Designing a nanobody against L-malyl-CoA/beta-methylmalyl-CoA lyase

The target, L-malyl-CoA/beta-methylmalyl-CoA lyase from unclassified Alphaproteobacteria (possibly one domain of it): MSFFNVKQTKTRLNRSELAVPGSSPDFFEKAAKSNTDVIFLDLEDSVAPDDKEKARTNIIKALNEINFGNKVISVRINGLDTHYMYRDVVDILEQGGERLDLIMIPKVGTDKDVYAVDMLVTQIEDKIKKKKK

The starting binder, a 119-residue nanobody: QVQLVESGGGLVQAGGSLRLSCGASGTISVPALMGWYRQASGKQRELVASIKINGRKNYADSVKGRFTISRDNAKNTVYLQMNSLKPEDTAVYYCKALEIRGGSADPYWGQGTQVTVSS

Structure prediction before any mutation:
């Protein structure tokens, strides 16, 4: 049994429960000041194709420049069936990975999708770790 | 249904140590965040320490250097090692777990365990 109920926040960032489109950077600071425990930064469904590269840049800037406090910061990347996926992973981890807590893969279809992203993440983390000896 | 079970509280002399444990059970994925809050009589519940799924930790200033948080993701369990305890640490300690599912976050709380530090 849950010992408490999730209550509606006084400030709504998006109707999709604290998801913030990467293409709407004006909302990033507002999300950081909210009383939510987690922020979902989106590159996928809420971001038009023409905006996906700019949204990636906006998220990287936010990860480096906005004080999100203790919040869990999650980024939803584009799917493995798109040409955006590899840049979403590589650029965000290399340029913003110090602050980022989670990568979310949209609509996971198979264990192979998770494996592919995890392999990229592992390689990037190994490179960063070896440089810092 | 998710349940959090705290253990390890009790009475201890100032300067002593206690180790709190909290296990999350039921149909929960590995929580994105687990942590400890405390509430002294007549005061607001405050964060003591939290630890994210990636191991990143956060501590209240009042406990830095004395308390250490850790987690075992395989067991969905979080621990709080409390050293150099002071009477001001006396409180009910609550475990919190945050589960993330498909763009929503669901916080869960334990029932609390009493920690009493005598002078």
């Amino acid at each position: 049994m849950s010992f408490f109920n999730v209550k509606q926040t006084k400030t709504r960032l998006n109707r999709s429960e604290l998801a913030v489109p990467g293409s709407s950077p004006d909302f990033f600071e507002k999300a950081a000041k909210s009383n939510t425990d987690v922020i979902f930064l989106d590159l996928e469904d809420s971001v038009a194709p023409d905006d996906k590269e700019k949204a990636r840049t906006n998220i990287i800037k936010a990860l480096n420049e906005i004080n999100f406090g203790n919040k869990v910061i999650s980024v939803r990347i584009n799917g493995l069936d798109t040409h955006y996926m590899y840049r979403d992973v590589v650029d965000i981890l290399e340029q913003g990975g110090e602050r980022l807590d989670l990568i979310m893969i949209p609509k996971v279809g198979t264990d192979k999708d998770v494996y592919a992203v995890d392999m990229l993440v592992t390689q990037i983390e190994d490179k960063i770790k070896k440089k810092k000896k | 249904q998710v349940q959090l079970v705290e253990s390890g509280g009790g009475l201890v002399q100032a300067g002593g140590s206690l180790r709190l444990s909290c296990g999350a059970s039921g149909t929960i994925s590995v929580p994105a965040l687990m942590g400890w809050y405390r509430q002294a009589s007549g005061k607001q519940r405050e964060l003591v320490a939290s630890i994210k799924i990636n191991g990143r930790k956060n501590y209240a200033d009042s406990v830095k250097g004395r308390f250490t948080i850790s987690r075992d993701n395989a067991k969905n369990t979080v621990y709080l090692q409390m050293n150099s305890l002071k009477p001001e640490d006396t409180a009910v300690y609550y475990c919190k777990a945050l589960e993330i599912r498909g763009g929503s976050a669901d916080p869960y709380w334990g029932q609390g365990t009493q920690v009493t530090v005598s002078s």

The site combines target strand residues V38, F40 and V72 with loops carrying D37, N70, K71 and D101, and a helix carrying E98 and R99. The binder's CDR2 faces the region around target N70 and D101, while its CDR3 forms a salt bridge from K96 to target D37 and lays L98, I100 and A105 against target V38. Residues are numbered sequentially along each chain, with no antibody numbering scheme.

Every structure here is a computed model, and every binding outcome is a prediction drawn from such models. Substitutions are always in the binder. Each design is built on and compared with the reference, the best design so far, which at first is the starting binder.

Design 1. The predicted affinity with K52->T trails that of the reference. In CDR2, the lysine forms a salt bridge with target D101, hydrogen-bonds to the backbone of target K71 and rests against target V72. Threonine, short and uncharged, only grazes D101 and V72. The binder shifts, and its N54, R56 and L98 also lose contacts, suggesting that the lysine helps position the wider interface.

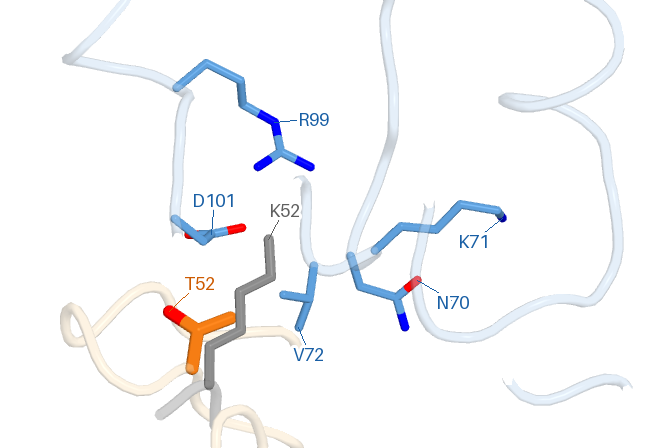
K52->T near target K71, V72 and D101, with the old side chain gray, the new one orange and target residues blue. In every panel, a dashed line is a polar contact in that particular model; the discussion ignores those that don't recur across predictions.

Design 2. With K52->T, G103->F and D106->G together, the modelled interaction is severely undermined. The binder has no reliable placement, so new contacts cannot be read. Losing the lysine is already unfavorable alone, and the further drop cannot be divided between the CDR3 changes.

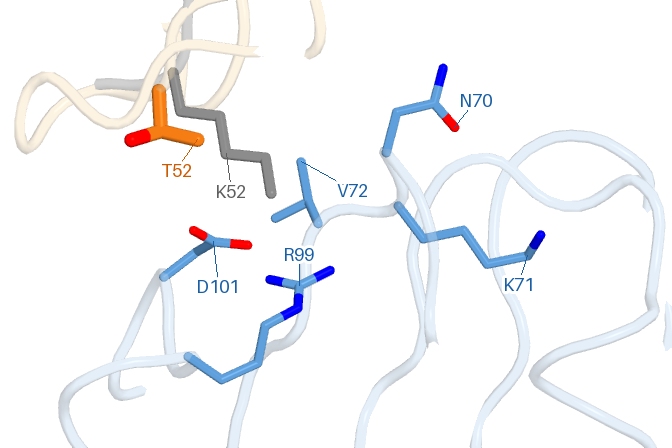
K52->T beside target N70, K71, V72, R99 and D101.

Design 3. For D106->Y, predicted binding is essentially flat. The CDR3 aspartate has no steady partner, whereas tyrosine lies against target R15. Binder S104 also meets R15, binder P107 meets target S16, and binder A105 gains a backbone hydrogen bond with target E17. Added contacts need not add up to a better design, and the reference stays.

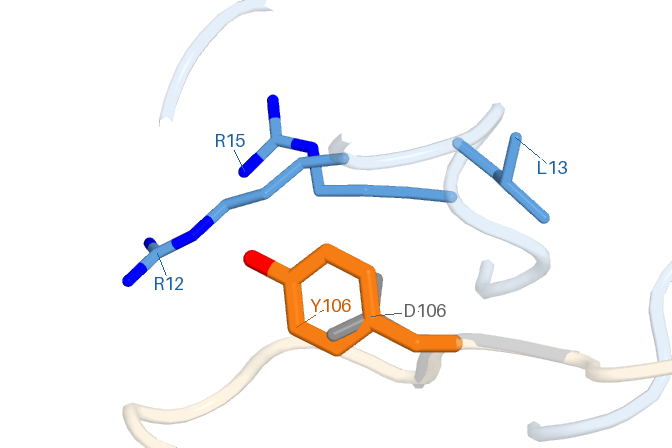
D106->Y near target R12, L13 and R15, with the old binder overlaid on the new pose.

Design 4. Grafting A32->L onto the reference is predicted to loosen its grip. This CDR1 alanine lightly brushes target V72 and L102. Leucine might seem a natural partner for those hydrophobic residues, but the model cannot place the variant with confidence. There may be too little room for it.

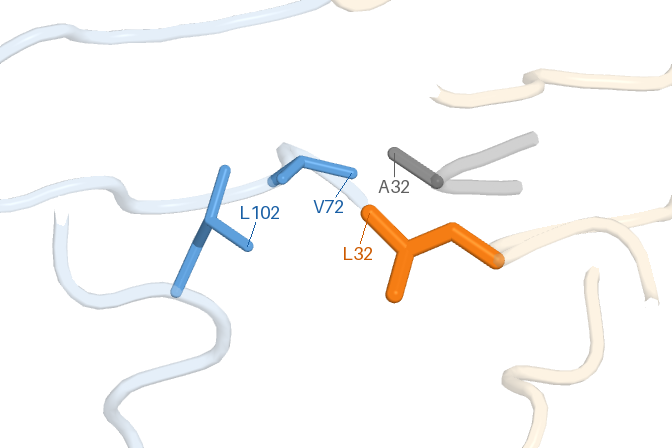
A32->L beside target V72 and L102.

Design 5. With N54->L, the modelled complex is probably looser than the reference. The CDR2 asparagine hydrogen-bonds to target D101. Leucine is similar in size but its side chain cannot donate that bond, which plausibly explains the decline, although the new pose is uncertain.

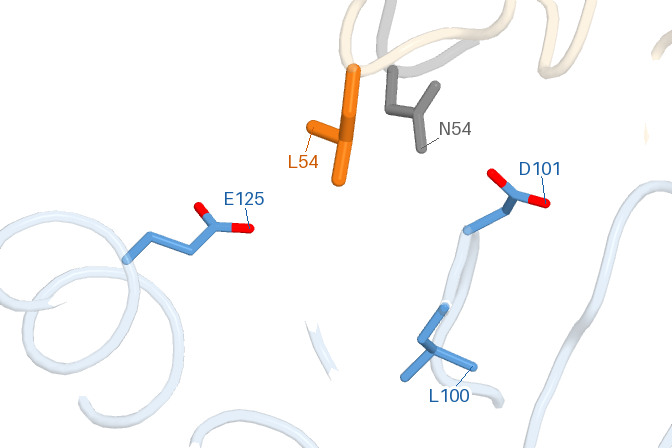
N54->L near target L100, D101 and E125.

Design 6. The affinity computed for P107->I falls below that of the reference. This CDR3 proline has no steady target contact, and the variant has no dependable pose, so the contacts do not explain the result.

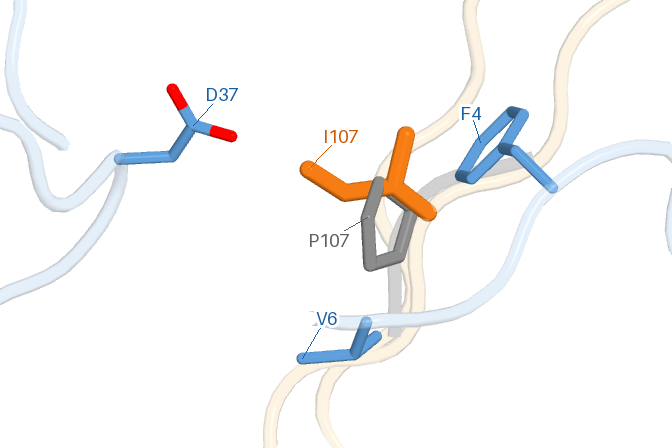
P107->I near target F4, V6 and D37, with the variant overlaid on the earlier pose.

Design 7. Under I53->E, N54->Y and L98->F, the predicted interaction is greatly weakened, and no convincing complex emerges. Binder I53 only skims target L102, but its replacement brings an acid near the region of target D101. The asparagine that bonds to D101 is gone, and a ring replaces the CDR3 leucine lying against target D37 and V38. Any of these could contribute.

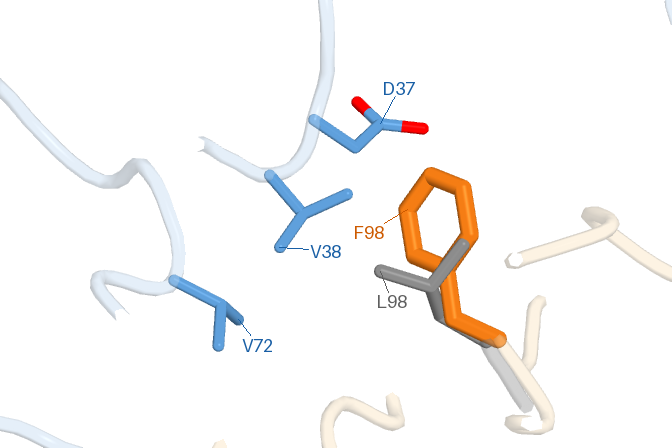
L98->F near target D37, V38 and V72, with the variant overlaid on the earlier pose.

Design 8. For L33->R, predicted binding is up. The CDR1 leucine makes only glancing contact with target V72. Arginine lies along target V72 and D37, forms a salt bridge with D37 and hydrogen-bonds to the backbone of target N70. Its long stem and charged tip appear to suit a spot where hydrophobic surface adjoins an acid. Binder A105 also gains a backbone hydrogen bond with target E17. This design becomes the reference.

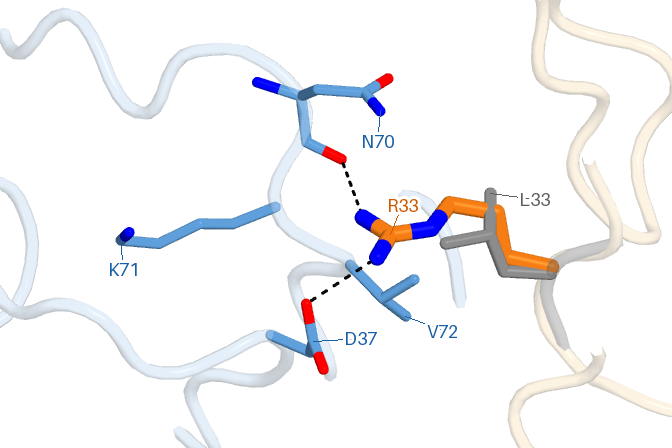
L33->R among target D37, N70, K71 and V72.

Design 9. Adding S104->R to the reference improves its predicted grip. The CDR3 serine is at the fringe of target R15, E17 and F40, and arginine likewise only brushes E17 and F40. No salt bridge appears, and the contacts leave the gain unexplained. The arginine is carried forward alongside binder R33.

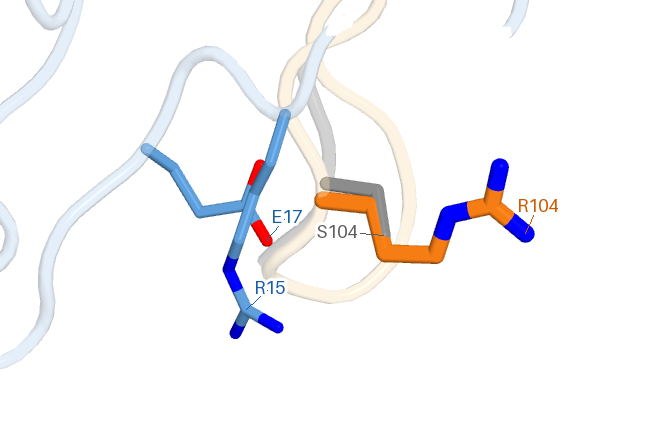
S104->R near target R15 and E17.

Design 10. With A105->L, the modelled complex is probably much looser than the reference. The alanine sits against target E17 and V38, with a backbone hydrogen bond to E17. The leucine variant finds no trustworthy placement. Its branched, nonpolar side chain may fit poorly where the loop approaches the target so closely.

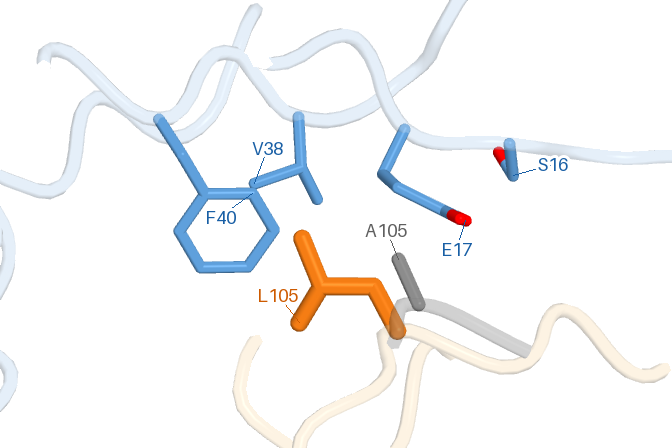
A105->L near target S16, E17, V38 and F40, with the variant overlaid on the earlier pose.

Design 11. The predicted affinity with K96->L, L98->Y and I100->L lies far below that of the reference. These CDR3 substitutions remove the lysine's salt bridge with target D37 and reshape the side chains covering target V38 and F40. The pose is unresolved, and the separate costs are unknown.

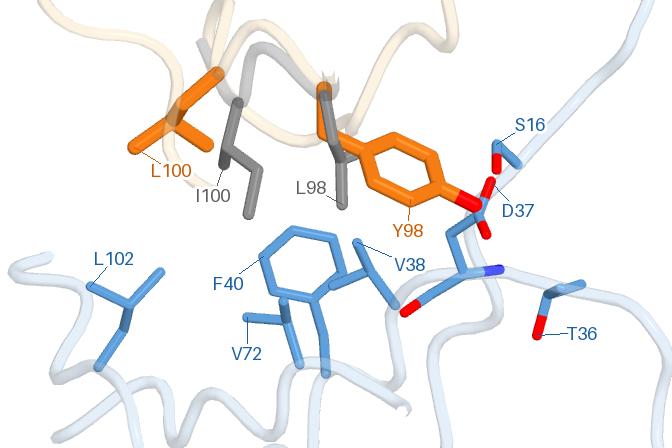
I100->L and L98->Y near target D37, V38, F40 and V72, with the variant overlaid on the earlier pose.

Design 12. With G103->F, A105->E and P107->H, the modelled interaction is reinforced. Where glycine hardly reaches the target, phenylalanine nestles against target A19, F40, R76 and M104, a largely hydrophobic patch suited to a ring. Binder 105 leaves target E17, and as glutamate it lies along target T36, D37 and V38. It hydrogen-bonds to the backbone of D37 and V38, perhaps offsetting the like charge of D37. Binder 107 moves from target S16 to D37. As the pose shifts, binder R56 adds hydrogen bonds to the backbone of target G97 and L100, while binder N58 loses its bond to target N70 and binder L98 leaves D37. No substitution can take sole credit, and all three enter the reference.

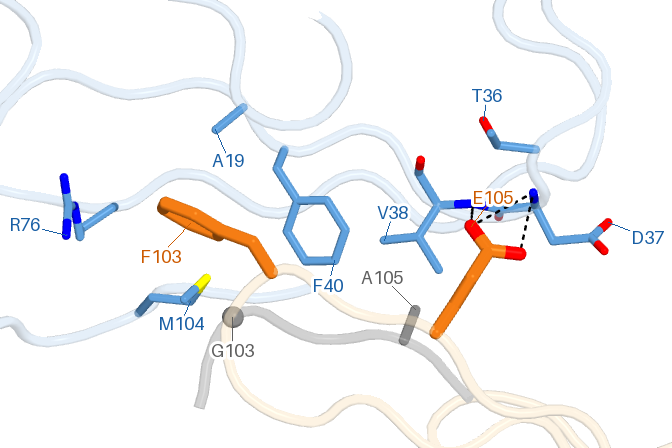
A105->E and G103->F among target A19, T36, D37, V38, F40, R76 and M104.

Design 13. For R33->Y, R56->Y and R104->L together, predicted binding is sharply down, and the binder's position is uncertain. Binder R33 supplies a salt bridge to target D37. Binder R56 supplies one to target D101 and bonds to the target backbone from G97 to L100. Tyrosine cannot reproduce those charge pairs, a likely cause, though no substitution is isolated, including that at the peripheral 104.

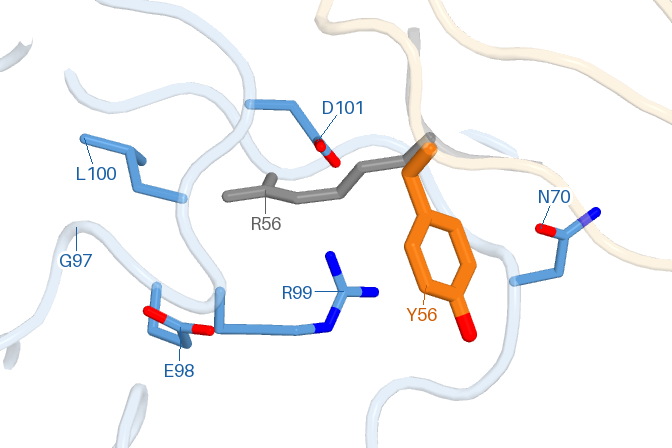
R56->Y near target G97, E98, R99, L100 and D101, with the variant overlaid on the earlier pose.

Design 14. Placing L98->D in the reference greatly loosens its predicted grip. Leucine covers target V38; aspartate gives up that contact and puts a negative charge near target D37. The pose shifts, and binder E105 no longer rests against D37. Lost hydrophobic contact and repulsion may both contribute.

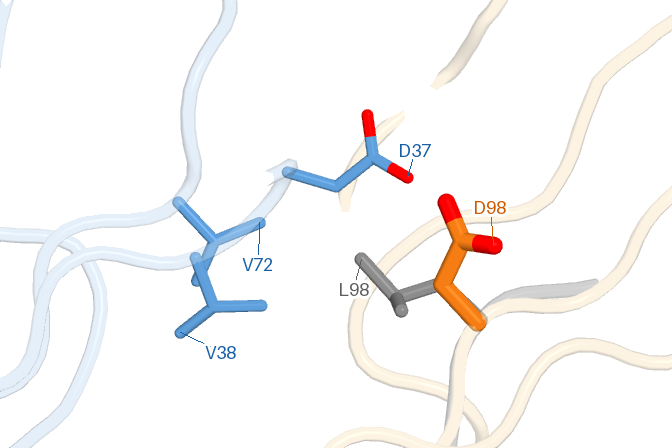
L98->D beside target D37, V38 and V72.

Design 15. With L98->F, R104->K and E105->D, the modelled complex is probably far looser than the reference. Each substitution keeps the general chemical class, yet no reliable pose results. Phenylalanine is bulkier than the leucine on target V38, and aspartate may be too short for glutamate's bonds to the target backbone. The lysine's share is equally unknown.

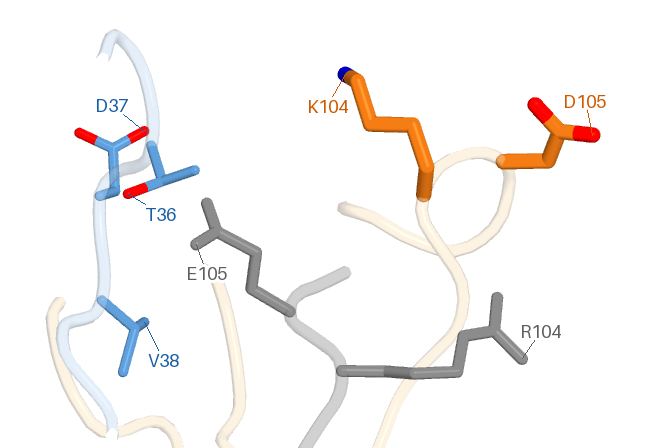
E105->D and R104->K near target T36, D37 and V38, with the variant overlaid on the earlier pose.

Design 16. The affinity computed for K52->F, N58->Q and R104->L trails that of the reference by a wide margin, with no clear binding arrangement. Phenylalanine cannot make the lysine's polar links to target D101 and K71, consistent with design 1. However, lengthening binder N58, which rests on target N70, or replacing binder R104 may also matter.

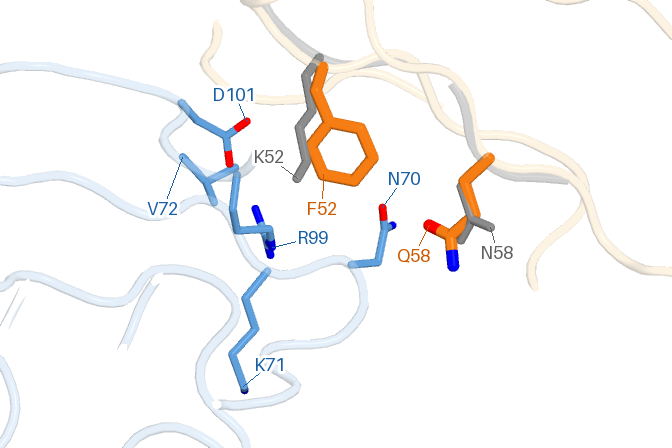
K52->F and N58->Q near target N70, K71, V72 and D101, with the variant overlaid on the earlier pose.

Design 17. With L98->N, the predicted interaction is badly undermined, and the model cannot settle on a placement. Asparagine is uncharged, so repulsion from target D37 cannot be the whole story at this position. Together with design 14, this points to the value of leucine's hydrophobic contact with target V38.

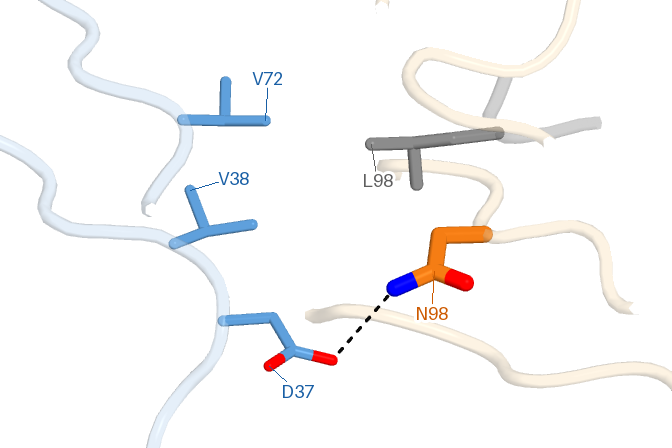
L98->N beside target D37, V38 and V72.

Design 18. For R104->Q, predicted binding is about level. Arginine only brushes target F40, whereas glutamine rests against target R15, and a shift in pose returns binder L98 to target D37. A positive charge at 104 therefore seems unnecessary in this setting. The reference keeps its arginine.

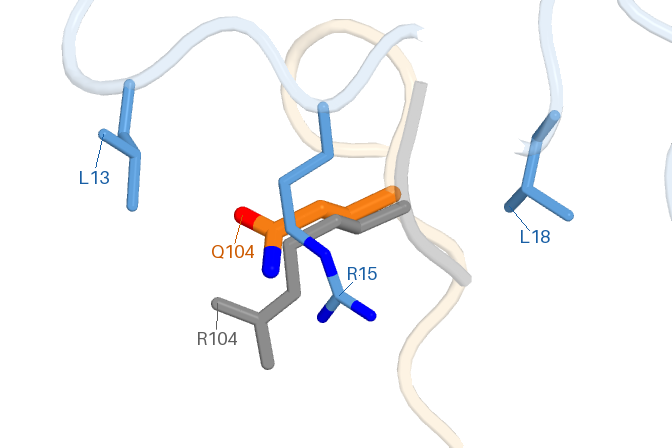
R104->Q near target L13, R15 and L18, with the old binder overlaid on the new pose.

The best design overall is design 12, carrying L33->R, G103->F, S104->R, A105->E and P107->H. It is predicted to bind far better than the starting nanobody, with moderate confidence in the modelled interface.

Its sequence: QVQLVESGGGLVQAGGSLRLSCGASGTISVPARMGWYRQASGKQRELVASIKINGRKNYADSVKGRFTISRDNAKNTVYLQMNSLKPEDTAVYYCKALEIRGFREDHYWGQGTQVTVSS

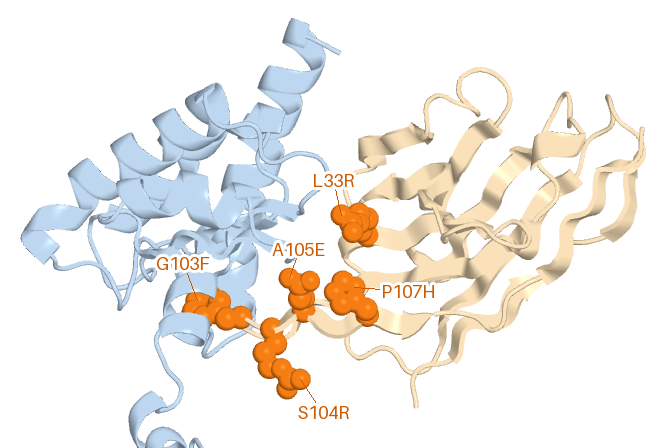
The final complex, with the target pale blue, the binder pale orange and side chains that differ from the start shown as orange spheres.

What does this target want? The predictions favor long, positively charged side chains facing its acids: binder R33 and K96 at target D37, and binder K52 and R56 at target D101, with binder N54 adding a hydrogen bond there. Several of these also reach the target backbone. Single substitutions support R33, K52 and N54; the case for R56 and K96 rests on contacts and combined changes.

On the target's strands, the predictions favor hydrophobic side chains of fitting shape: binder L98 on target V38, binder I100 on target V38 and F40, and a small residue at binder 32 beside target V72. Binder F103 on the patch around target F40 and M104, E105 along the target backbone and H107 at target D37 are supported only as a group. Binder 104 accepts arginine or glutamine, and an aromatic ring at binder 106 brings no clear benefit where it is tried.

The models argue against removing the charged and hydrogen-bonding partners of target D37 and D101, putting aspartate or asparagine at binder 98, or adding branched hydrophobic side chains at binder 32, 105 or 107. Aromatic residues at 98 appear only in combinations, all predicted to bind much more weakly, so leucine remains the favored choice there.